Interviewer: The target is a VapB-type antitoxin from Sulfolobaceae, and the sequence shown may be one domain of it. VapB proteins are best known for neutralizing VapC toxins. The binder is a minibinder of 84 residues, and these are the two starting chains.
Target: MEPLKVKLSSGKEIVIDENVITVLNKYARTLLTLEGVAKEINLSGWEEAYDLIKSVPSWVLWTPLEMQKRSG
Starting binder: GRTYRVVIKSSEVVEDENGILWEVLTFVDEDGNTLTVEYSENAEYTYIDGPSPAITFIDPDGDTVTIERDIDDPEHRIYYVYIN

Co-folded model of the target and the binder:
């Protein structure tokens, strides 16, 4: 399976693997902050997390991981 | 239709008797009132990509629900839920 990648405005590429999806899913459903996102997936800071969230397809945030795994 | 300005309280993924997954989201408004929305994995979705990522789905009552988190105000953790 080919992994989803997104390119940030800085030019940096981020692989949207299960860990990243888990954290972004959590961001959509909890009080987790952008700083918290950055910390959990080892980004440089809230600015990079903000850029990432604006760059990913919305389903990364909004489709629960359990449902994603069911659809394949 | 109604627009709710809310903060997330809880989320849960549950499985019904037929093995269908549901997500149940509960929000709270500034007055302390709760708003609960739910949808199944089989619901009709529309994804709205950035800069303000959102999802639109049809709830069990047949209403169209749209949820977005206000990404431009990270300190307030505000969501907007639109129900038609």
């Amino acid at each position: 399976m080919e992994p989803l990648k997104v390119k940030l405005s800085s030019g940096k590429e981020i692989v949207i693997d299960e860990n990243v999806i888990t954290v972004l899913n959590k961001y959509a459903r909890t009080l987790l902050t952008l700083e918290g996102v950055a910390k959990e997936i080892n980004l440089s800071g809230w600015e990079e997390a903000y850029d990432l969230i604006k760059s990913v397809p919305s389903w990364v945030l909004w489709t629960p991981l359990e449902m994603q795994k069911r659809s394949g | 239709g109604r627009t709710y300005r809310v903060v997330i309280k809880s989320s849960e993924v549950v499985e019904d008797e037929n093995g269908i997954l549901w997500e149940v989201l509960t929000f709270v408004d500034e007055d302390g009132n709760t708003l609960t929305v739910e949808y199944s994995e089989n619901a009709e979705y529309t994804y709205i990509d950035g800069p303000s990522p959102a999802i639109t789905f049809i709830d069990p009552d047949g209403d169209t629900v749209t949820i977005e988190r206000d990404i431009d105000d990270p300190e307030h953790r505000i969501y907007y839920v639109y129900i038609n």
What does the site look like, and how are changes judged?

Designer: The site is mostly helical and rich in large side chains: the target's Tyr27, Trp46, Tyr50, Trp59, Trp62 and Met67. A loop from Thr30 to Thr33 and a turn around Pro64 join them. Arg29 and Arg70 add positive charge, and Glu35 and Glu66 add negative charge. The binder meets this surface with strands and loops. Nothing here is measured: the structures are computed, and the effect of each change is inferred from how a structure prediction model rates the interface.

Interviewer: The first design combines E41L + Y47F. What do the old residues do?

Designer: In the starting binder, Glu41 sits in a loop, forms a salt bridge with target Arg70 and rests on Met67. Tyr47, on a strand, lies against Ser58 and Trp59 and hydrogen-bonds to Thr63. With both substitutions, predicted binding is unchanged, so the starting binder remains the current lead. Leu41 now touches Pro64 and Met67, while Phe47 leans on Trp62. Probably the new nonpolar contacts roughly offset the lost polar ones, though the pair can't be separated.

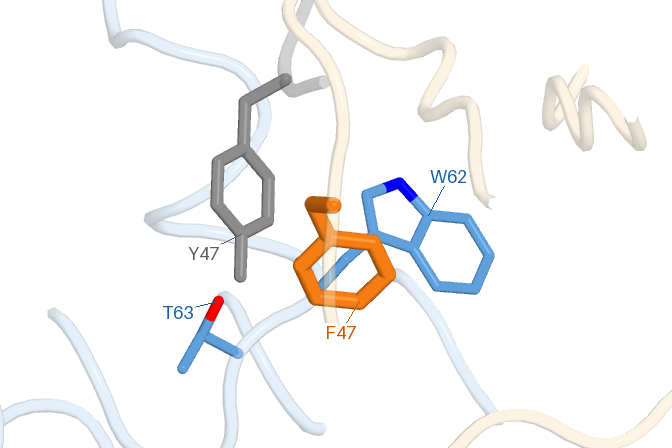
Y47F is shown with the old side chain in gray, the new one in orange, and target residues Trp62 and Thr63 in blue. In every panel, a dashed line is a polar contact in that particular model; the description keeps to bonds found in a majority of the models.

Interviewer: Next is I8R + D72S. Where do those residues sit?

Designer: Ile8 is on the binder's first strand, against the target's Arg29, Thr30 and Leu31. Asp72 is in a loop and hydrogen-bonds to Tyr50. The calculation disfavors this pair, and the current lead stays. The model no longer settles on a reliable way to dock the chains, so there are no new contacts to read. One plausible factor is that Arg8 brings positive charge up to Arg29, but the loss of Asp72 may contribute too.

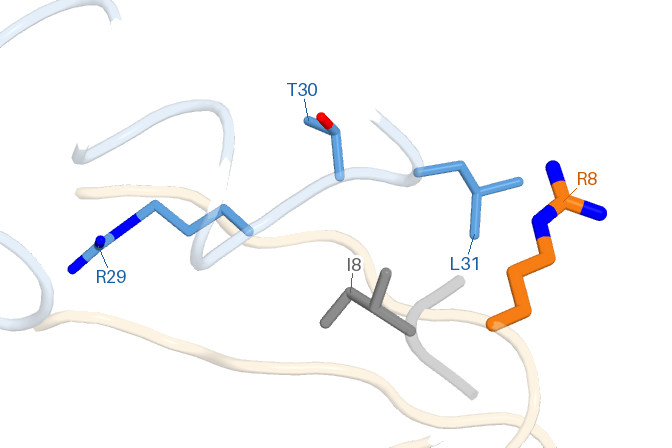
I8R is shown beside target residues Arg29, Thr30 and Leu31.

Interviewer: What about L25F, on its own?

Designer: Leu25 is on the second strand and only grazes target Arg29. The substitution is predicted to be tolerated, with no real gain or loss, and it isn't carried forward. Phe25 reaches both Arg29 and Trp62, and the binder's Tyr47 also comes to touch Trp62. The larger aromatic ring likely explains the extra reach, but the added contacts don't show up as a better prediction.

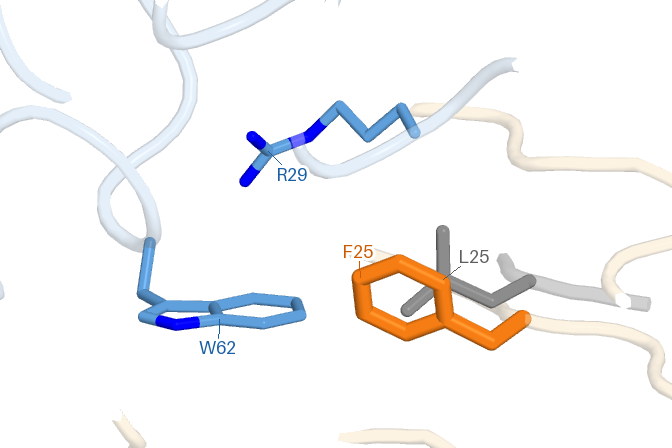
L25F is shown with target residues Arg29 and Trp62.

Interviewer: Then Y39W + D73S. What is at stake there?

Designer: Tyr39 is on the third strand. Its side chain hydrogen-bonds to the backbone of target Trp62 and rests on Met67. Asp73, in a loop, has no lasting contact with the target. Predicted binding is improved, and both substitutions enter the current lead. Trp39 gives up the hydrogen bond but covers Pro64 as well as Met67. A broad aromatic face probably suits that nonpolar patch, although Ser73, which still touches nothing, can't be excluded as a contributor.

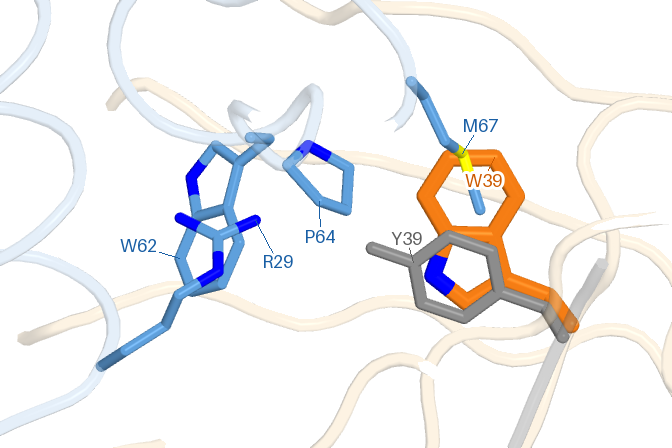
Y39W is shown with target residues Arg29, Trp62, Pro64 and Met67.

Interviewer: On that new lead, S11Q + E15D. What do Ser11 and Glu15 contribute?

Designer: Both are on the first strand. Ser11 lies against target Arg29, and Glu15 comes only loosely near Arg70. The calculation sees no meaningful difference, so the current lead is kept as it is. Gln11 still touches Arg29, and Asp15 forms a salt bridge with Arg70. Elsewhere, the binder's Val13 loses Pro64 and its Asp72 loses Tyr50. The new charge pair may simply be balanced by those losses.

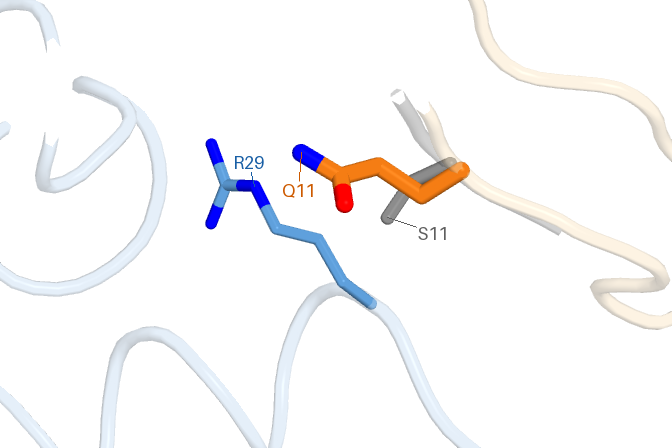
S11Q is shown beside target residue Arg29.

Interviewer: Now a triple: L21F + D49S + P51V.

Designer: Leu21, on the second strand, rests on the target's Glu66, Met67 and Arg70. Asp49 is in a loop, where its side chain hydrogen-bonds to the backbone of Ser58. Pro51, in the same loop, touches Lys54. Together the three are predicted to be damaging, and none is kept. Phe21 holds Met67 and Arg70 but loses Glu66, while Ser49 and Val51 hardly reach their old partners. The shorter Ser49 may be too small to replace Asp49's hydrogen bond, but the blame can't be divided among the three.

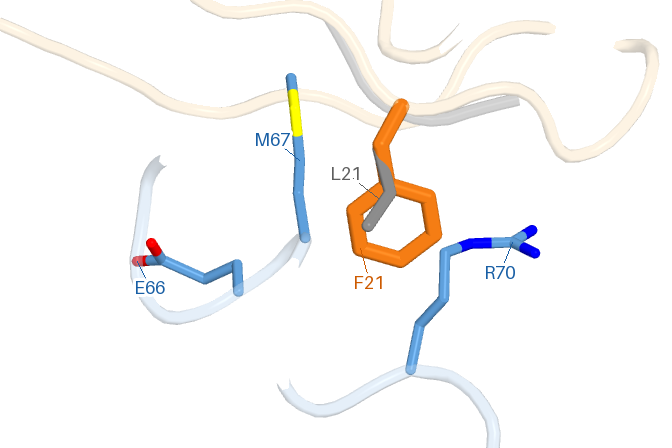
L21F is shown with target residues Glu66, Met67 and Arg70.

Interviewer: W39V returns to position 39, alone this time. What is Trp39 doing in the current lead?

Designer: It covers the target's Pro64 and Met67. Replacing it leaves predicted binding strongly reduced, and Trp39 stays. Val39 has no lasting contact with the target, and the whole binder shifts. Ile8 loses Leu31, and Val13 loses both Pro64 and Glu66. Valine is probably too small to fill the space, and since this is a single substitution, the drop belongs to position 39.

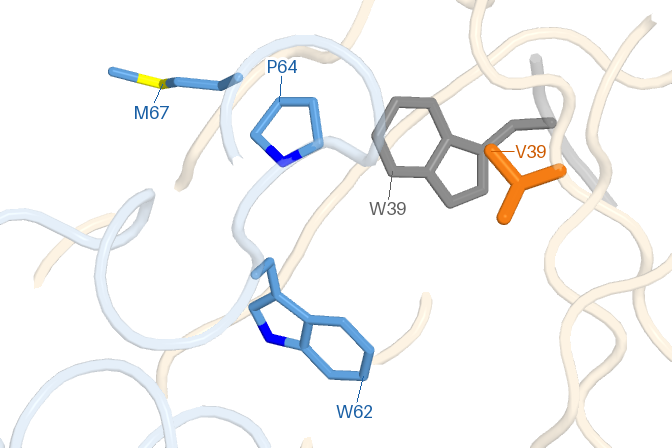
W39V is shown with target residues Trp62, Pro64 and Met67.

Interviewer: And I8K + E15R?

Designer: Ile8 still rests on the target's Arg29, Thr30 and Leu31, and Glu15 is loosely near Arg70. This pair is heavily disfavored by the calculation, and the lead doesn't change. Again the model can't place the chains reliably, so contacts tell us nothing. Both new side chains are positive and both positions face a target arginine, so charge repulsion is a reasonable suspect.

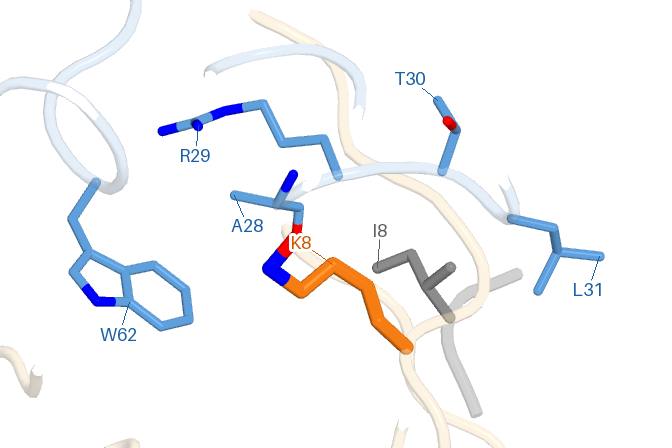
I8K is shown with target residues Ala28, Arg29, Thr30, Leu31 and Trp62.

Interviewer: E23I swaps a charged residue for a greasy one. What does Glu23 touch?

Designer: It is on the second strand, forming a salt bridge with target Arg29 and resting on Pro64. The substitution is predicted to be severely damaging, and Glu23 is retained. Ile23 does touch Arg29, Pro64 and Met67, but Trp39 loses its contacts with Pro64 and Met67. Losing the negative charge opposite Arg29 likely matters, and the displaced tryptophan may add to it.

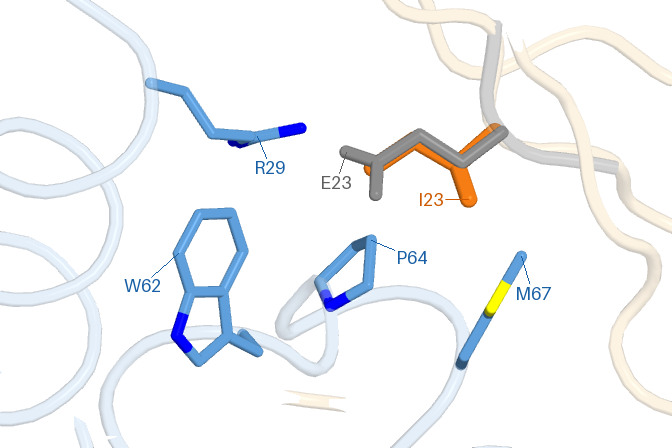
E23I is shown with target residues Arg29, Trp62, Pro64 and Met67.

Interviewer: E23Q + A54R + I55W tests Glu23 again, with two neighbors on another strand.

Designer: Glu23 has the salt bridge just described. Ala54, on the fifth strand, makes a backbone hydrogen bond to target Ser58, and Ile55 beside it rests on Trp62. With all three changed, predicted binding falls sharply, and the current lead holds. No dependable docked arrangement comes out, so individual effects are hidden. Neutral Gln23 can't form the salt bridge, which may be part of the problem, but the other two substitutions could be just as responsible.

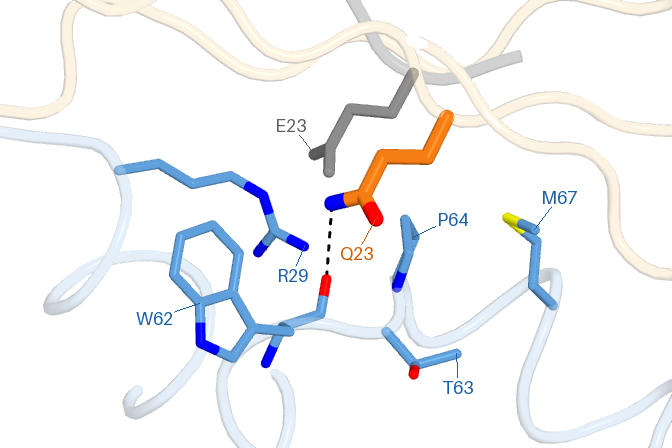
E23Q is shown with target residues Arg29, Trp62, Thr63, Pro64 and Met67.

Interviewer: The next design is I8L + E41Q + R77Q.

Designer: Ile8 sits on Arg29, Thr30 and Leu31 of the target. Glu41 pairs with Arg70 and touches Met67, and Arg77, in a loop, is only loosely near Leu31. The combination is predicted to weaken binding, so it goes no further. Leu8 keeps only Arg29, Gln41 keeps only Met67, and Gln77 gains Leu31. Glu15 picks up a salt bridge with Arg70, yet Ser11 loses Arg29. Gln41's lack of charge explains the lost pairing, but not necessarily the whole result.

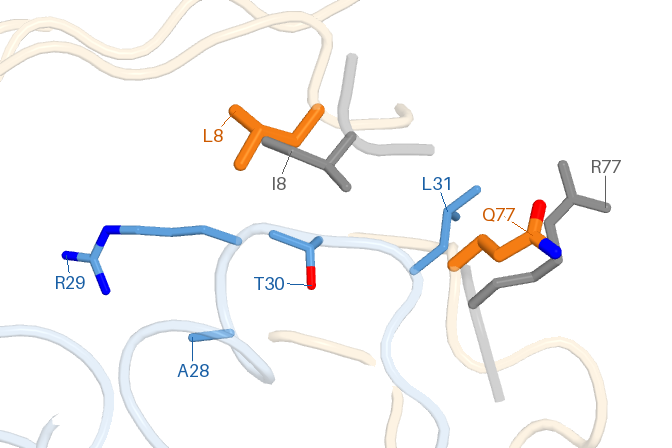
I8L and R77Q are shown with target residues Ala28, Arg29, Thr30 and Leu31.

Interviewer: P53V is a single substitution. What does Pro53 do?

Designer: It is in a loop, touching the target's Ile53 and Ser58, and its backbone hydrogen-bonds to Trp62. The calculation comes out against valine, and Pro53 remains. Val53 touches Ile53, Leu61 and Trp62, but its backbone hydrogen bond is gone, as is the one from neighboring Ala54 to Ser58. Valine is nonpolar too, so the lost backbone bonds are a likelier cause than any lack of greasy contact.

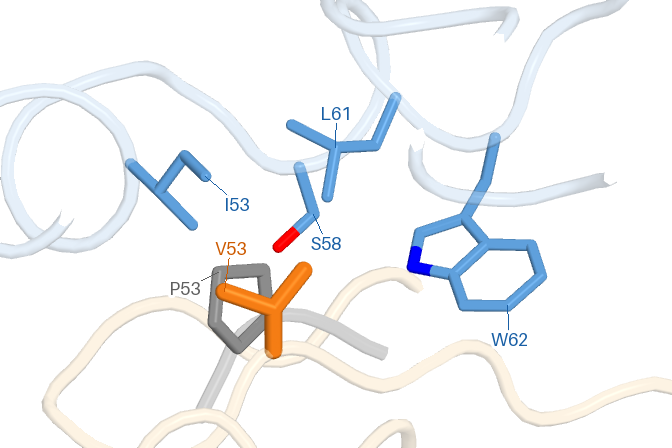
P53V is shown with target residues Ile53, Ser58, Leu61 and Trp62.

Interviewer: Now H76S, also alone.

Designer: His76 is in a loop and rests on target Leu34. This substitution is predicted to be advantageous, and Ser76 joins the current lead. Ser76 itself has no lasting contact. Instead, nearby Pro74 forms a backbone-to-backbone hydrogen bond with Leu34 and touches Trp46, while Asp72 lets go of Tyr50. Perhaps the smaller side chain lets the loop settle closer.

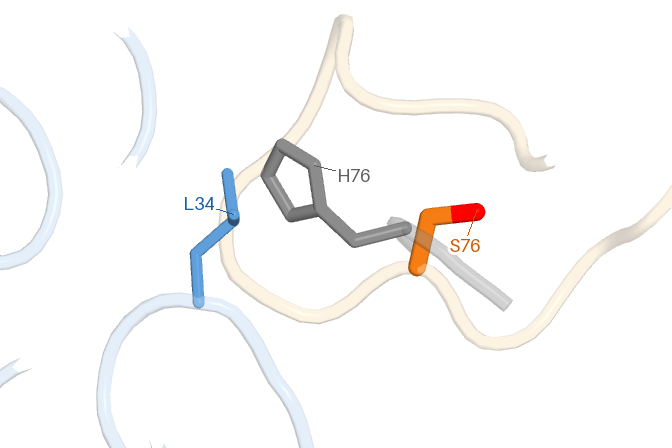
H76S is shown beside target residue Leu34.

Interviewer: L25F comes back, in L25F + D63R + R77L.

Designer: Leu25 barely meets Arg29, and Asp63, on the sixth strand, has no lasting contact. Arg77 now rests on the target's Leu31 and Thr33, and its side chain hydrogen-bonds to the backbone of Leu31. The trio is favored by the calculation, and all three substitutions are carried forward. Phe25 touches Trp62, Leu77 keeps Leu31, and Arg63 still touches nothing. Nonpolar side chains beside Trp62 and Leu31 are a sensible match, but the credit is shared, and L25F alone made no difference earlier.

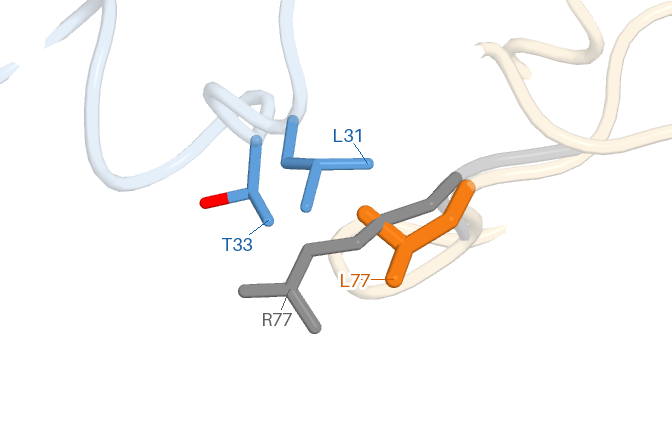
R77L is shown with target residues Leu31 and Thr33.

Interviewer: W39Y + E41D + R69K makes three conservative-looking changes. What are they replacing?

Designer: Trp39 covers Pro64 and Met67, and Glu41 pairs with Arg70 and touches Met67. Arg69, on the sixth strand, rests on Tyr27, and its side chain hydrogen-bonds to the backbone of Tyr27, Thr30 and Leu32. Predicted binding is greatly reduced, and the lead stands. Lys69 keeps all of Arg69's contacts, whereas Tyr39 loses Pro64 and Asp41 loses Arg70. Smaller side chains at 39 and 41 may account for the missing reach, but no single change can be blamed.

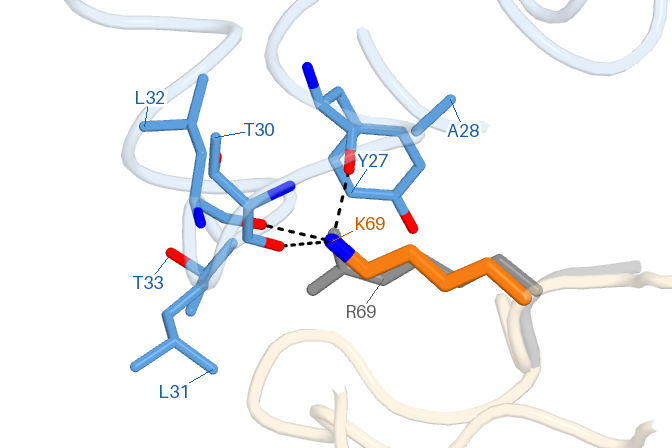
R69K is shown with target residues Tyr27, Ala28, Thr30, Leu31, Leu32 and Thr33.

Interviewer: And I55R + D70N?

Designer: Ile55 rests on target Trp62, and Asp70, in a loop, scarcely reaches Tyr27. The pair is predicted to be very damaging, and neither is adopted. That isn't obvious from the contacts: Arg55 still touches Trp62 and adds hydrogen bonds to its backbone and to Thr63. Against that, Ala54 loses its backbone bond to Ser58 and Ile71 loses Ile53. A charged side chain may fit poorly where a nonpolar one sat, but the size of the drop isn't really explained.

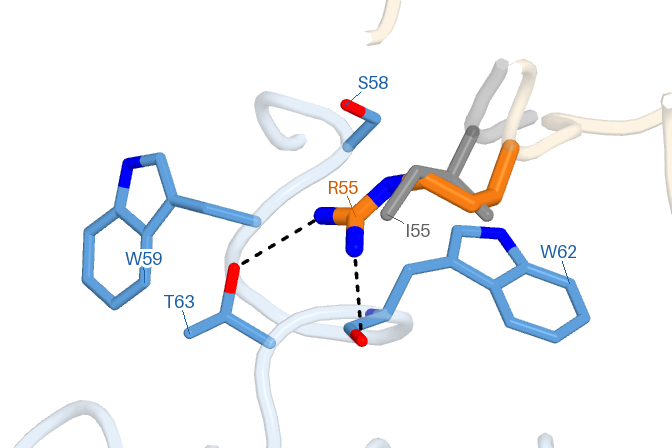
I55R is shown with target residues Ser58, Trp59, Trp62 and Thr63.

Interviewer: So which design finishes as the best?

Designer: The one carrying Y39W + D73S + H76S + L25F + D63R + R77L, predicted to be far better than the starting binder.
Final binder: GRTYRVVIKSSEVVEDENGILWEVFTFVDEDGNTLTVEWSENAEYTYIDGPSPAITFIDPDGRTVTIERDIDSPESLIYYVYIN

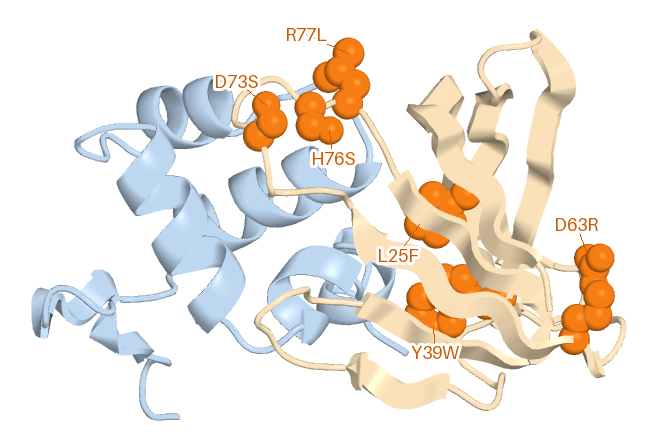
The whole final complex has the target in pale blue and the binder in pale orange, with the side chains that differ from the start as orange spheres.

Interviewer: What does this target want from a binder?

Designer: The predictions favor a large aromatic at position 39, against Pro64 and Met67. Tryptophan is the best seen, and valine fails alone. They favor a glutamate at 23, facing Arg29, since isoleucine fails there alone. Pro53 is worth keeping for its backbone bond to Trp62, and a small residue at 76 appears to help the loop approach Leu34.

Other lessons are softer, because edits came together. Position 8 seems to want isoleucine: designs with arginine, lysine or leucine there all do worse. Ile55 looks best left nonpolar against Trp62. Phe25 and Leu77 suit their greasy neighbors, but only as part of a set. Glu41's pairing with Arg70 looks useful but not essential, since leucine there was tolerated alongside Y47F. What to avoid is extra positive charge near Arg29 and Arg70, and small side chains at 39. One loose end is the binder's Glu75, which lies close to the target's Glu35, a like-charge pairing that none of these designs tests.